# Minibinder design against Mediator subunit 11

The target was Mediator of RNA polymerase II transcription subunit 11.

Target sequence: MASSSAVERLQALESIEKEIAAVLQNAGLAVQELCKDKPNERQLDRHTGQFLKSLQDVESGLSQEINYLTQVATGQPHEGSSYSAQKETQMALHRVEHAKKRLADLNTVCTQGPQQ

Starting binder sequence: MSDKDEIVEFLVDESLSFLDALVLVAEKIFRFKKSNSPESKEELKKALKEDEKALDKLEKAIKEAKNS

In silico complex, binder last:
């Protein structure tokens, strides 16, 4: 049983770092295939699909960590910076939602093609 | 505002900047896959360079956070 938020935080950071490495590896494989004289369509679809999935995992992990960090700084008994921290939280959450929408749009276009 | 608060804000800002750059790379990869044009290839190369810069900055922010 994970009984400490410090342990959960360290595990989350390690998980995010691993997810970043995975997305970069998958991006590299996709780019490498795209740049071949004779790209294999099946391999390209595999690499781009894995890249998009791993990117979604990174987005989710970063969003959760950002949301937690901004809540700890603003939502806990943290009287000295309550107003300023609340403003920063709203701006960070807006940026997260913007990234989520861009990724969702990309996923829709890439998995089914242009909507009519 | 404390030193820890500044480090958290820096880490948050650089994480979001990297995510934005990485999503842009994703968009340019799929555009290049679809169009296979010199323009789309050049846009992908530019996005990859910007993503590399954003990653360097994020790595520095993580290092600062671990050292404090």
């Amino acid at each position: 049983m994970a009984s400490s938020s410090a342990v959960e935080r360290l595990q989350a950071l390690e998980s995010i770092e691993k997810e970043i490495a995975a997305v970069l590896q998958n991006a590299g494989l996709a780019v490498q295939e795209l740049c071949k004289d004779k790209p294999n369509e099946r391999q390209l679809d595999r690499h781009t699909g894995q890249f998009l999935k791993s990117l979604q995992d990174v987005e989710s992990g970063l969003s959760q960590e950002i949301n937690y960090l901004t809540q700890v700084a603003t939502g806990q008994p943290h009287e000295g910076s309550s107003y300023s921290a609340q403003k920063e939280t709203q701006m960070a959450l807006h940026r997260v939602e913007h990234a989520k929408k861009r990724l969702a749009d990309l996923n829709t276009v890439c998995t089914q093609g242009p909507q009519q | 505002m404390s030193d820890k608060d500044e480090i958290v804000e820096f880490l948050v800002d650089e994480s979001l900047s990297f995510l934005d750059a990485l999503v842009l790379v994703a968009e340019k990869i799929f555009r290049f896959k679809k169009s296979n044009s010199p323009e789309s290839k050049e846009e992908l190369k530019k996005a990859l360079k910007e993503d590399e810069k954003a990653l360097d900055k994020l790595e520095k922010a993580i290092k600062e956070a671990k050292n404090s």

All structures and outcomes below came from comparing predicted interfaces, and none was measured.

## p.Leu11Trp, p.Ser17Gln and p.Lys33Tyr

These replacements in the binder's first helix were strongly disfavored by the calculation. In the starting template, Leu11 lay against target Leu69, Ser17 hydrogen-bonded to target Arg95, and Lys33 touched target Leu34 and Leu44 while forming a salt bridge with Asp45. The variant could not be placed reliably on the target, and no single replacement could be blamed.

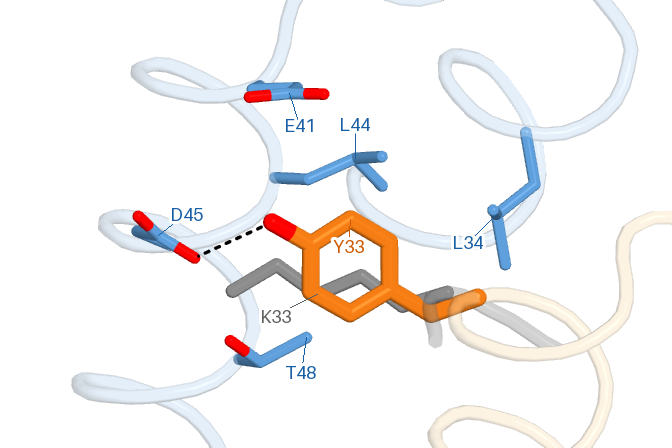
Binder p.Lys33Tyr beside target Leu34, Leu44 and Asp45, with the old side chain gray, the new one orange and target residues blue. Each close-up shows one of several predicted models, with close polar atoms joined by dashes; the text follows the consensus of the predictions, so the two can differ.

## p.Leu16Ile

The calculation strongly favored p.Leu16Ile in the first helix, and this variant became the template. Both side chains met target Ile66, Ala92, Arg95 and Val96, so the contacts alone did not explain the gain. Isoleucine branches closer to the backbone, a shape that may have fitted this largely nonpolar patch better.

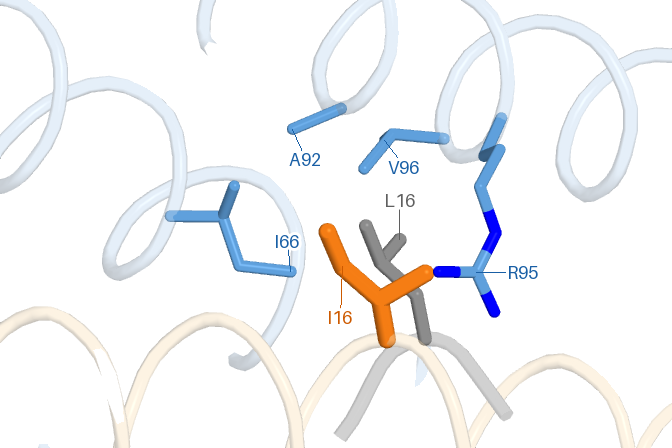
Binder p.Leu16Ile with target Ile66, Ala92, Arg95 and Val96.

## p.Ile16Val and p.Asp20Glu

This pair was favored by the calculation and carried forward. Val16 kept the early branching and still touched target Ile66, Arg95 and Val96, though no longer Ala92. Asp20 had only grazed the target, whereas the longer Glu20 lay along target Arg95 and formed a salt bridge with it. The added reach plausibly helped, but the two effects were not separated.

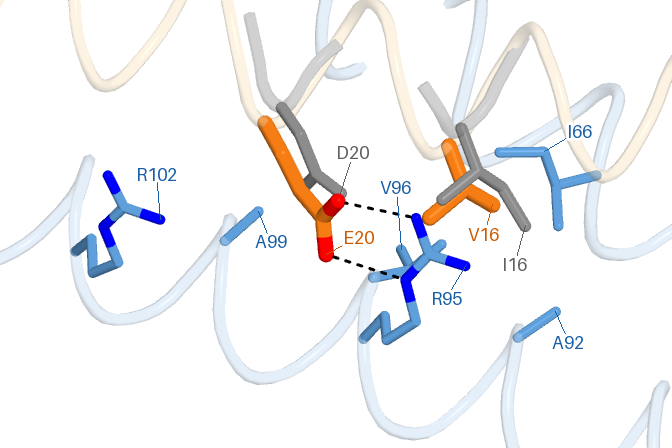
Binder p.Ile16Val and p.Asp20Glu with target residues including Ile66, Arg95 and Val96.

## p.Leu55Phe, p.Glu59Gln and p.Lys66Ala

The calculation disfavored these replacements in the binder's second helix. Phe55 spread beyond target Leu24 to Glu17, Ile20 and Ala21, and Gln59 gained a hydrogen bond to target Glu17. However, Ala66 gave up the lysine's salt bridges with target Glu14 and Glu17 and its contact with Leu10 and Leu13. Losing a positive charge beside this acidic patch may have outweighed the additions.

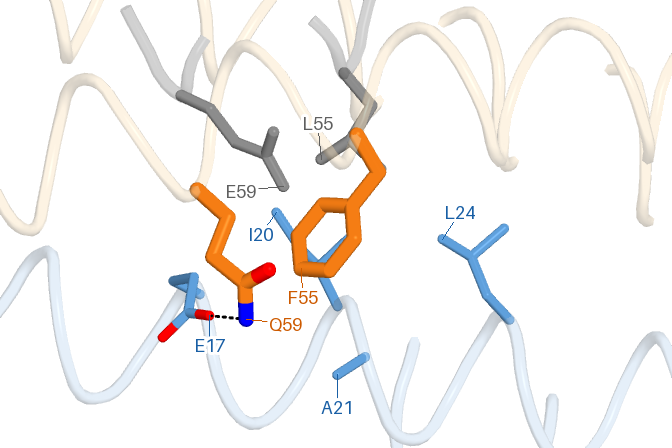
Binder p.Leu55Phe and p.Glu59Gln with target Glu17, Ile20, Ala21 and Leu24.

## p.Phe30Tyr

On its own, p.Phe30Tyr was disfavored. Binder Phe30, in the first helix, had nestled among target Thr48, Leu52, Leu106 and Cys110, and tyrosine retained only Thr48 and Leu106. The added hydroxyl probably suited this mostly nonpolar pocket poorly, since burying a polar group without a partner is costly.

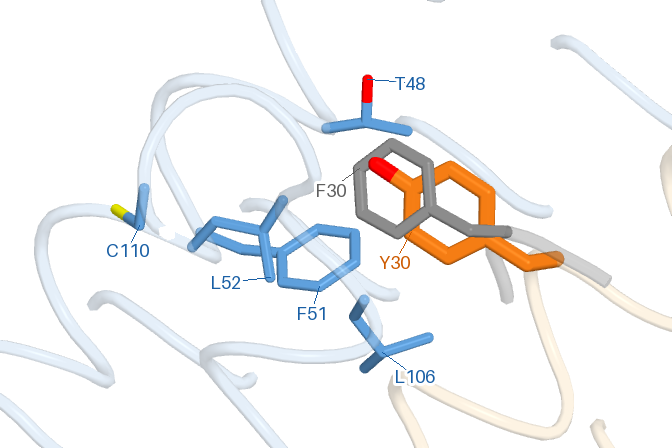
Binder p.Phe30Tyr with target Thr48, Phe51, Leu52, Leu106 and Cys110.

## p.Asp13Gln

The calculation was indifferent to p.Asp13Gln, and the template was kept. Binder Asp13 had no stable partner in this template, while glutamine hydrogen-bonded to the backbone of target Glu88. Nearby, binder Val8 moved from target Leu69 to Arg9 and Leu10. The new bond may have done little more than replace one with water.

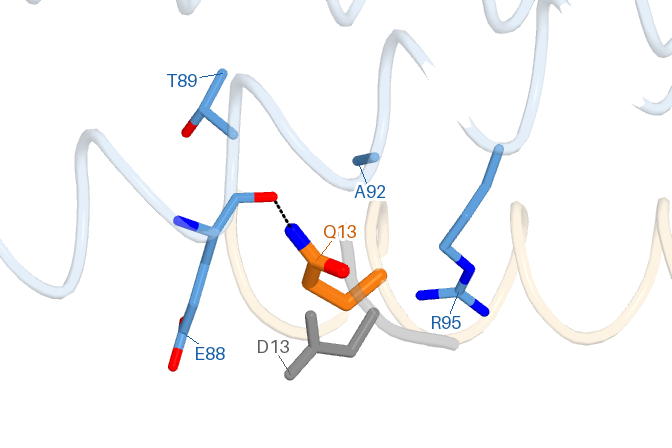
Binder p.Asp13Gln with target Glu88, Thr89, Ala92 and Arg95.

## p.Leu11Val and p.Val12Phe

Together, these neighboring replacements were strongly disfavored. Binder position 11 switched from target Leu69 to Leu13, while position 12 kept Leu69 and traded Thr70 for Leu62 and Glu65. Binder Ser15 and Val16 both lost target Ile66, suggesting that this stretch of the first helix sat less well.

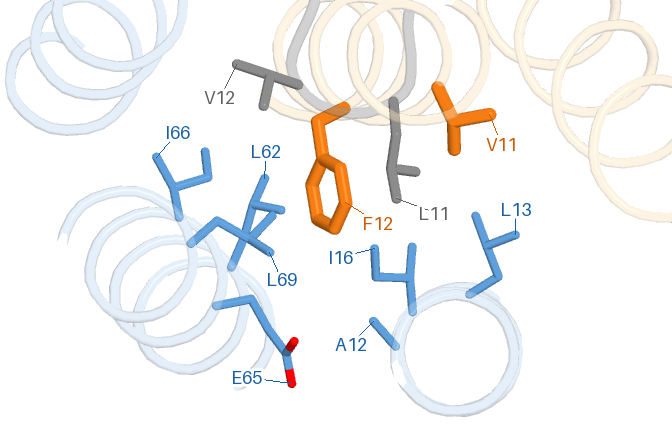
Binder p.Leu11Val and p.Val12Phe with target residues including Leu13, Leu62, Ile66 and Leu69.

## p.Val12Phe

Alone, p.Val12Phe was neither favored nor disfavored, and it was not adopted. The ring reached target Arg9, Leu13, Leu62, Glu65 and Leu69, but binder Val8 and Leu11 lost target Leu69, and binder Ser15 lost target Ile66. Gains and losses apparently balanced. The comparison implicated p.Leu11Val in the preceding penalty, at least alongside Phe12.

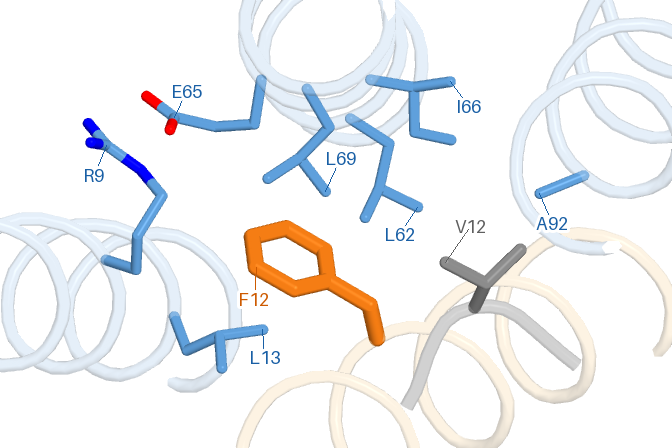
Binder p.Val12Phe with target residues including Leu13, Leu62, Glu65 and Leu69.

## p.Glu9Arg and p.Leu19Ile

This variant was disfavored by the calculation. In the first helix, Arg9 made a salt bridge with target Glu88, which the glutamate had only brushed. Ile19 kept target Glu59 and gained Val58 and Leu62, but lost Ala99. Position 19 may have needed to span the gap between target Glu59 and Ala99, although neither replacement was tested alone.

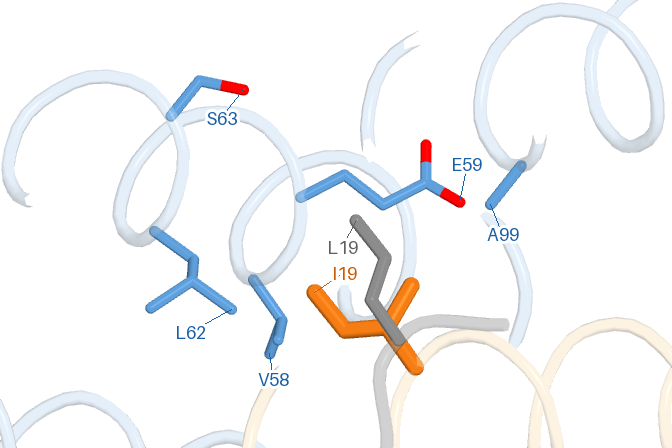
Binder p.Leu19Ile with target Val58, Glu59, Leu62, Ser63 and Ala99.

## p.Val16Gln and p.Lys66Arg

The calculation weighed heavily against this pair, and no dependable complex emerged. Binder Val16 had rested against target Ile66, Arg95 and Val96, an awkward setting for a polar amide. Arg66 preserved the charge that had paired with target Glu14 and Glu17. Glutamine was therefore the likelier cause, on chemical grounds only.

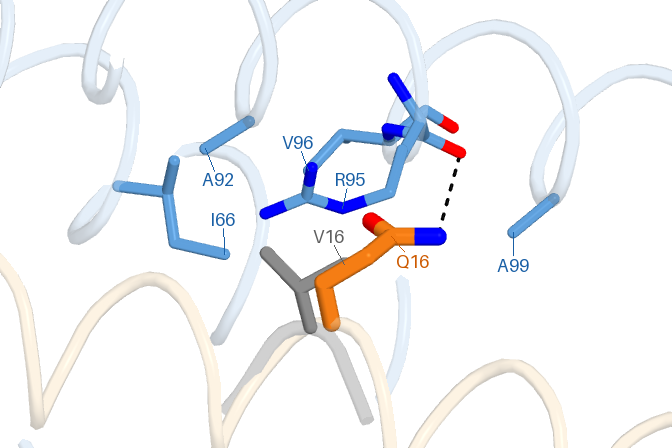
Binder p.Val16Gln with target Ile66, Ala92, Arg95, Val96 and Ala99.

## p.Val12Ile

With p.Val12Ile the calculation showed essentially no preference, so valine stayed. The binder's isoleucine kept target Leu69 and exchanged Thr70 for Leu13. As with phenylalanine, the site seemed to accept a larger nonpolar group without rewarding it.

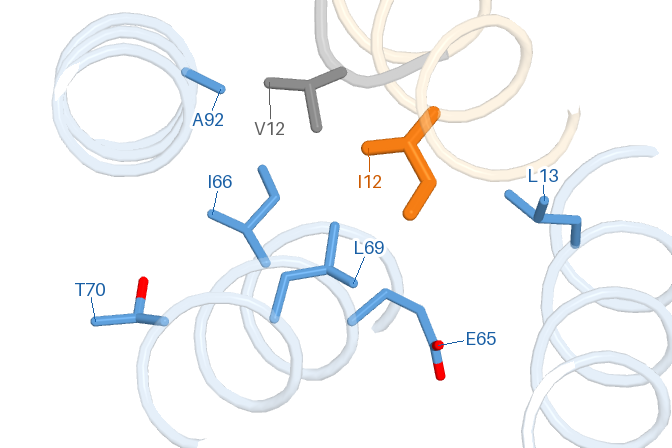
Binder p.Val12Ile with target residues including Leu13, Leu69 and Thr70.

## p.Leu24Phe

The replacement p.Leu24Phe was disfavored. At this peripheral position of the binder's first helix, both side chains merely skimmed target Arg102. The contacts offered no explanation for the loss.

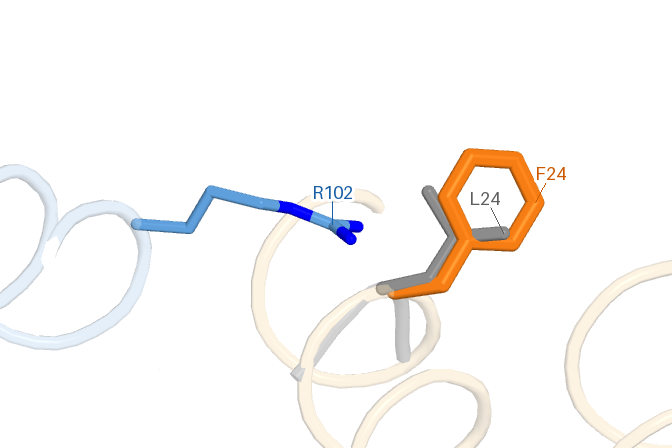
Binder p.Leu24Phe beside target Arg102.

## p.Asp5Ser, p.Leu19Glu and p.Lys66Trp

This combination was strongly disfavored, leaving the binder's position on the target uncertain. Binder Asp5 had been only marginally near target His78. Glu19, however, put a negative charge where leucine had touched target Glu59 and Ala99, and Trp66 removed the charge that had paired with target Glu14 and Glu17. Either change could have been damaging.

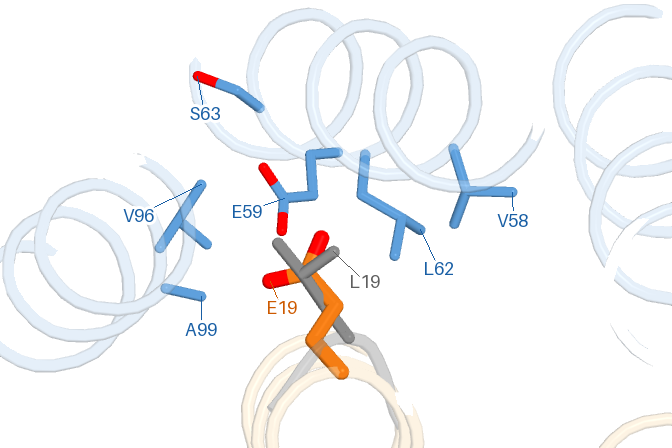
Binder p.Leu19Glu with target residues including Glu59, Leu62 and Ala99.

## p.Phe30Tyr, p.Leu58Pro and p.Lys66Ala

The calculation strongly disfavored this variant too. The binder shifted, with Tyr30 retaining only target Leu106 and Ala66 holding no lasting contact. Binder Leu58 had scarcely met the target, but proline lacks the backbone hydrogen that a helix needs and may have distorted the second helix. Only Tyr30 had been shown to be unfavorable alone.

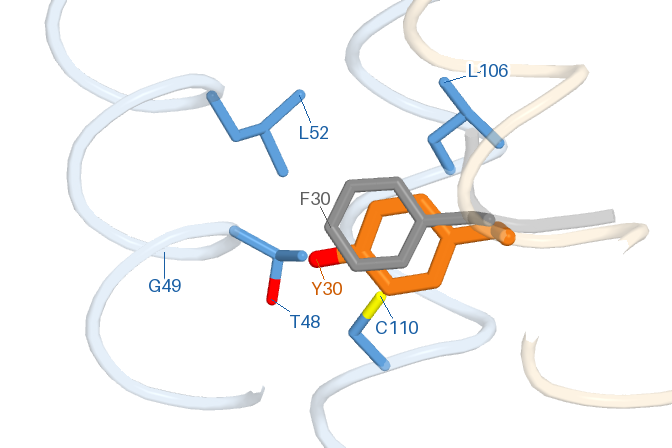
Binder p.Phe30Tyr with target Thr48, Gly49, Leu52, Leu106 and Cys110.

## p.Glu27Asp and p.Ala65Tyr

This pair came out about level in the calculation and was not kept. The shorter Asp27 lost the salt bridge to target Arg102, and binder Phe30 lost target Leu106. In the second helix, Tyr65 reached target Leu13 and Leu69, where alanine had made little contact with the target. Opposing effects may have cancelled, or both may have been small.

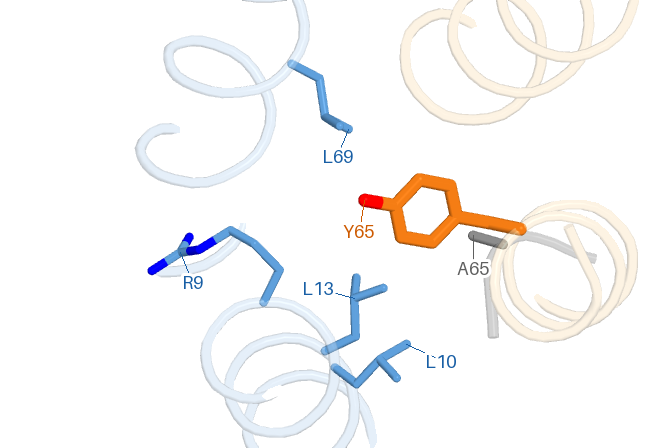
Binder p.Ala65Tyr with target Arg9, Leu10, Leu13 and Leu69.

## p.Asp3Glu, p.Val12Phe and p.Leu19Tyr

These replacements were favored by the calculation, and all entered the template. Binder position 3 had no stable partner before or after. Phe12 settled among target Leu13, Leu62, Glu65, Ile66, Leu69 and Ala92. Tyr19 kept target Glu59 and Ala99 while adding Leu55, Val58, Leu62 and Val96, apparently filling the groove more completely. Because Phe12 alone had been neutral, Tyr19 was a plausible contributor, but the rings may have acted together.

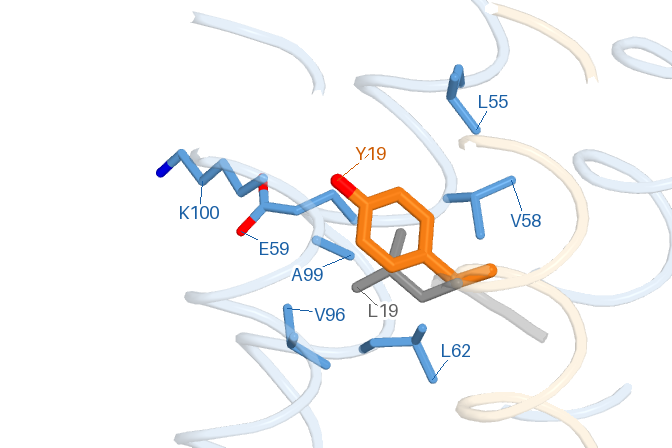
Binder p.Leu19Tyr with target residues including Leu55, Glu59, Leu62, Val96 and Ala99.

## p.Val23Ile and p.Ala26Gln

Against the new template, this pair was strongly disfavored, and the prediction gave no trustworthy arrangement. In the first helix, Val23 had fitted against target Ala99 and Leu103, and Ala26 against target Phe51. Both replacements added bulk, and glutamine added polarity, so crowding at a close nonpolar contact was a reasonable inference.

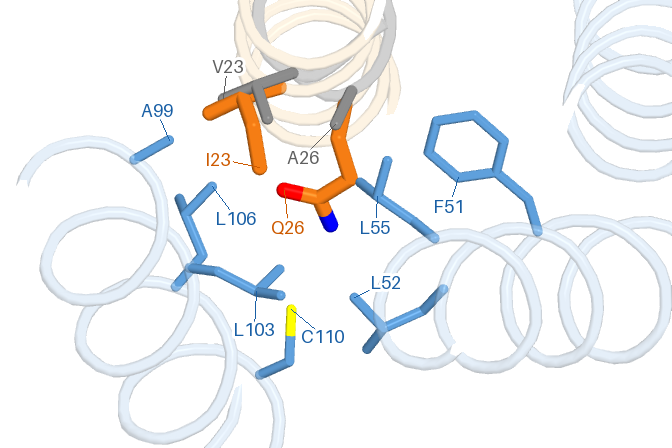
Binder p.Val23Ile and p.Ala26Gln with target residues including Phe51, Ala99 and Leu103.

## The final design

The best design differed from the start by p.Asp3Glu, p.Val12Phe, p.Leu16Val, p.Leu19Tyr and p.Asp20Glu. The calculation strongly favored it over the starting binder and modelled its interface with confidence.

Final binder sequence: MSEKDEIVEFLFDESVSFYEALVLVAEKIFRFKKSNSPESKEELKKALKEDEKALDKLEKAIKEAKNS

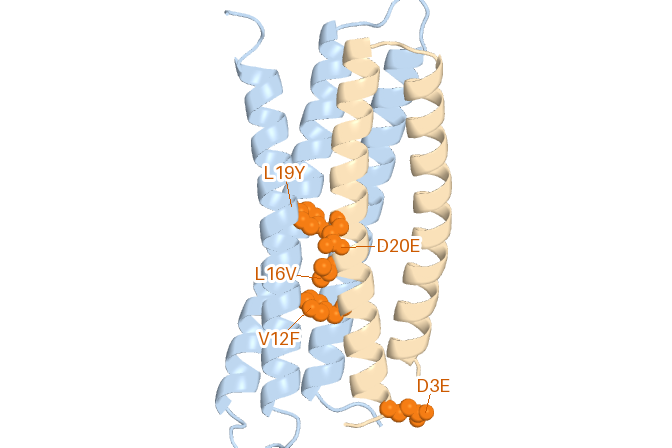
The final complex, with the target pale blue, the binder pale orange and side chains that differ from the start as orange spheres.

## What the predictions favored

The predictions favored a largely nonpolar face along the binder's first helix. Position 16, against target Arg95 and Val96, did best with a β-branched side chain, and isoleucine there gave the clearest isolated gain. Position 12 accepted valine, isoleucine or phenylalanine near target Leu69, and the best design paired Phe12 with Tyr19 spanning target Leu62 and Ala99. Further along, it retained small residues at 23 and 26, and phenylalanine at 30 against target Leu106 and Cys110.

Complementary charges bordered this face. In the final model, binder Asp13, Ser17 and Glu20 engaged target Arg95, and binder Glu27 paired with target Arg102. On the second helix, binder Leu48, Leu55 and Ile62 covered the target from Leu13 to Val31, while binder Lys66 paired with target Glu14. Every variant replacing that lysine was disfavored, although each carried other changes.

The clearest replacements to avoid were tyrosine at 30, phenylalanine at 24 and, alongside Phe12, valine at 11. Evidence from combinations also argued against glutamine at 16, glutamate at 19, added bulk at 23 and 26, and proline within the second helix. A new hydrogen bond or salt bridge did not by itself ensure better predicted binding.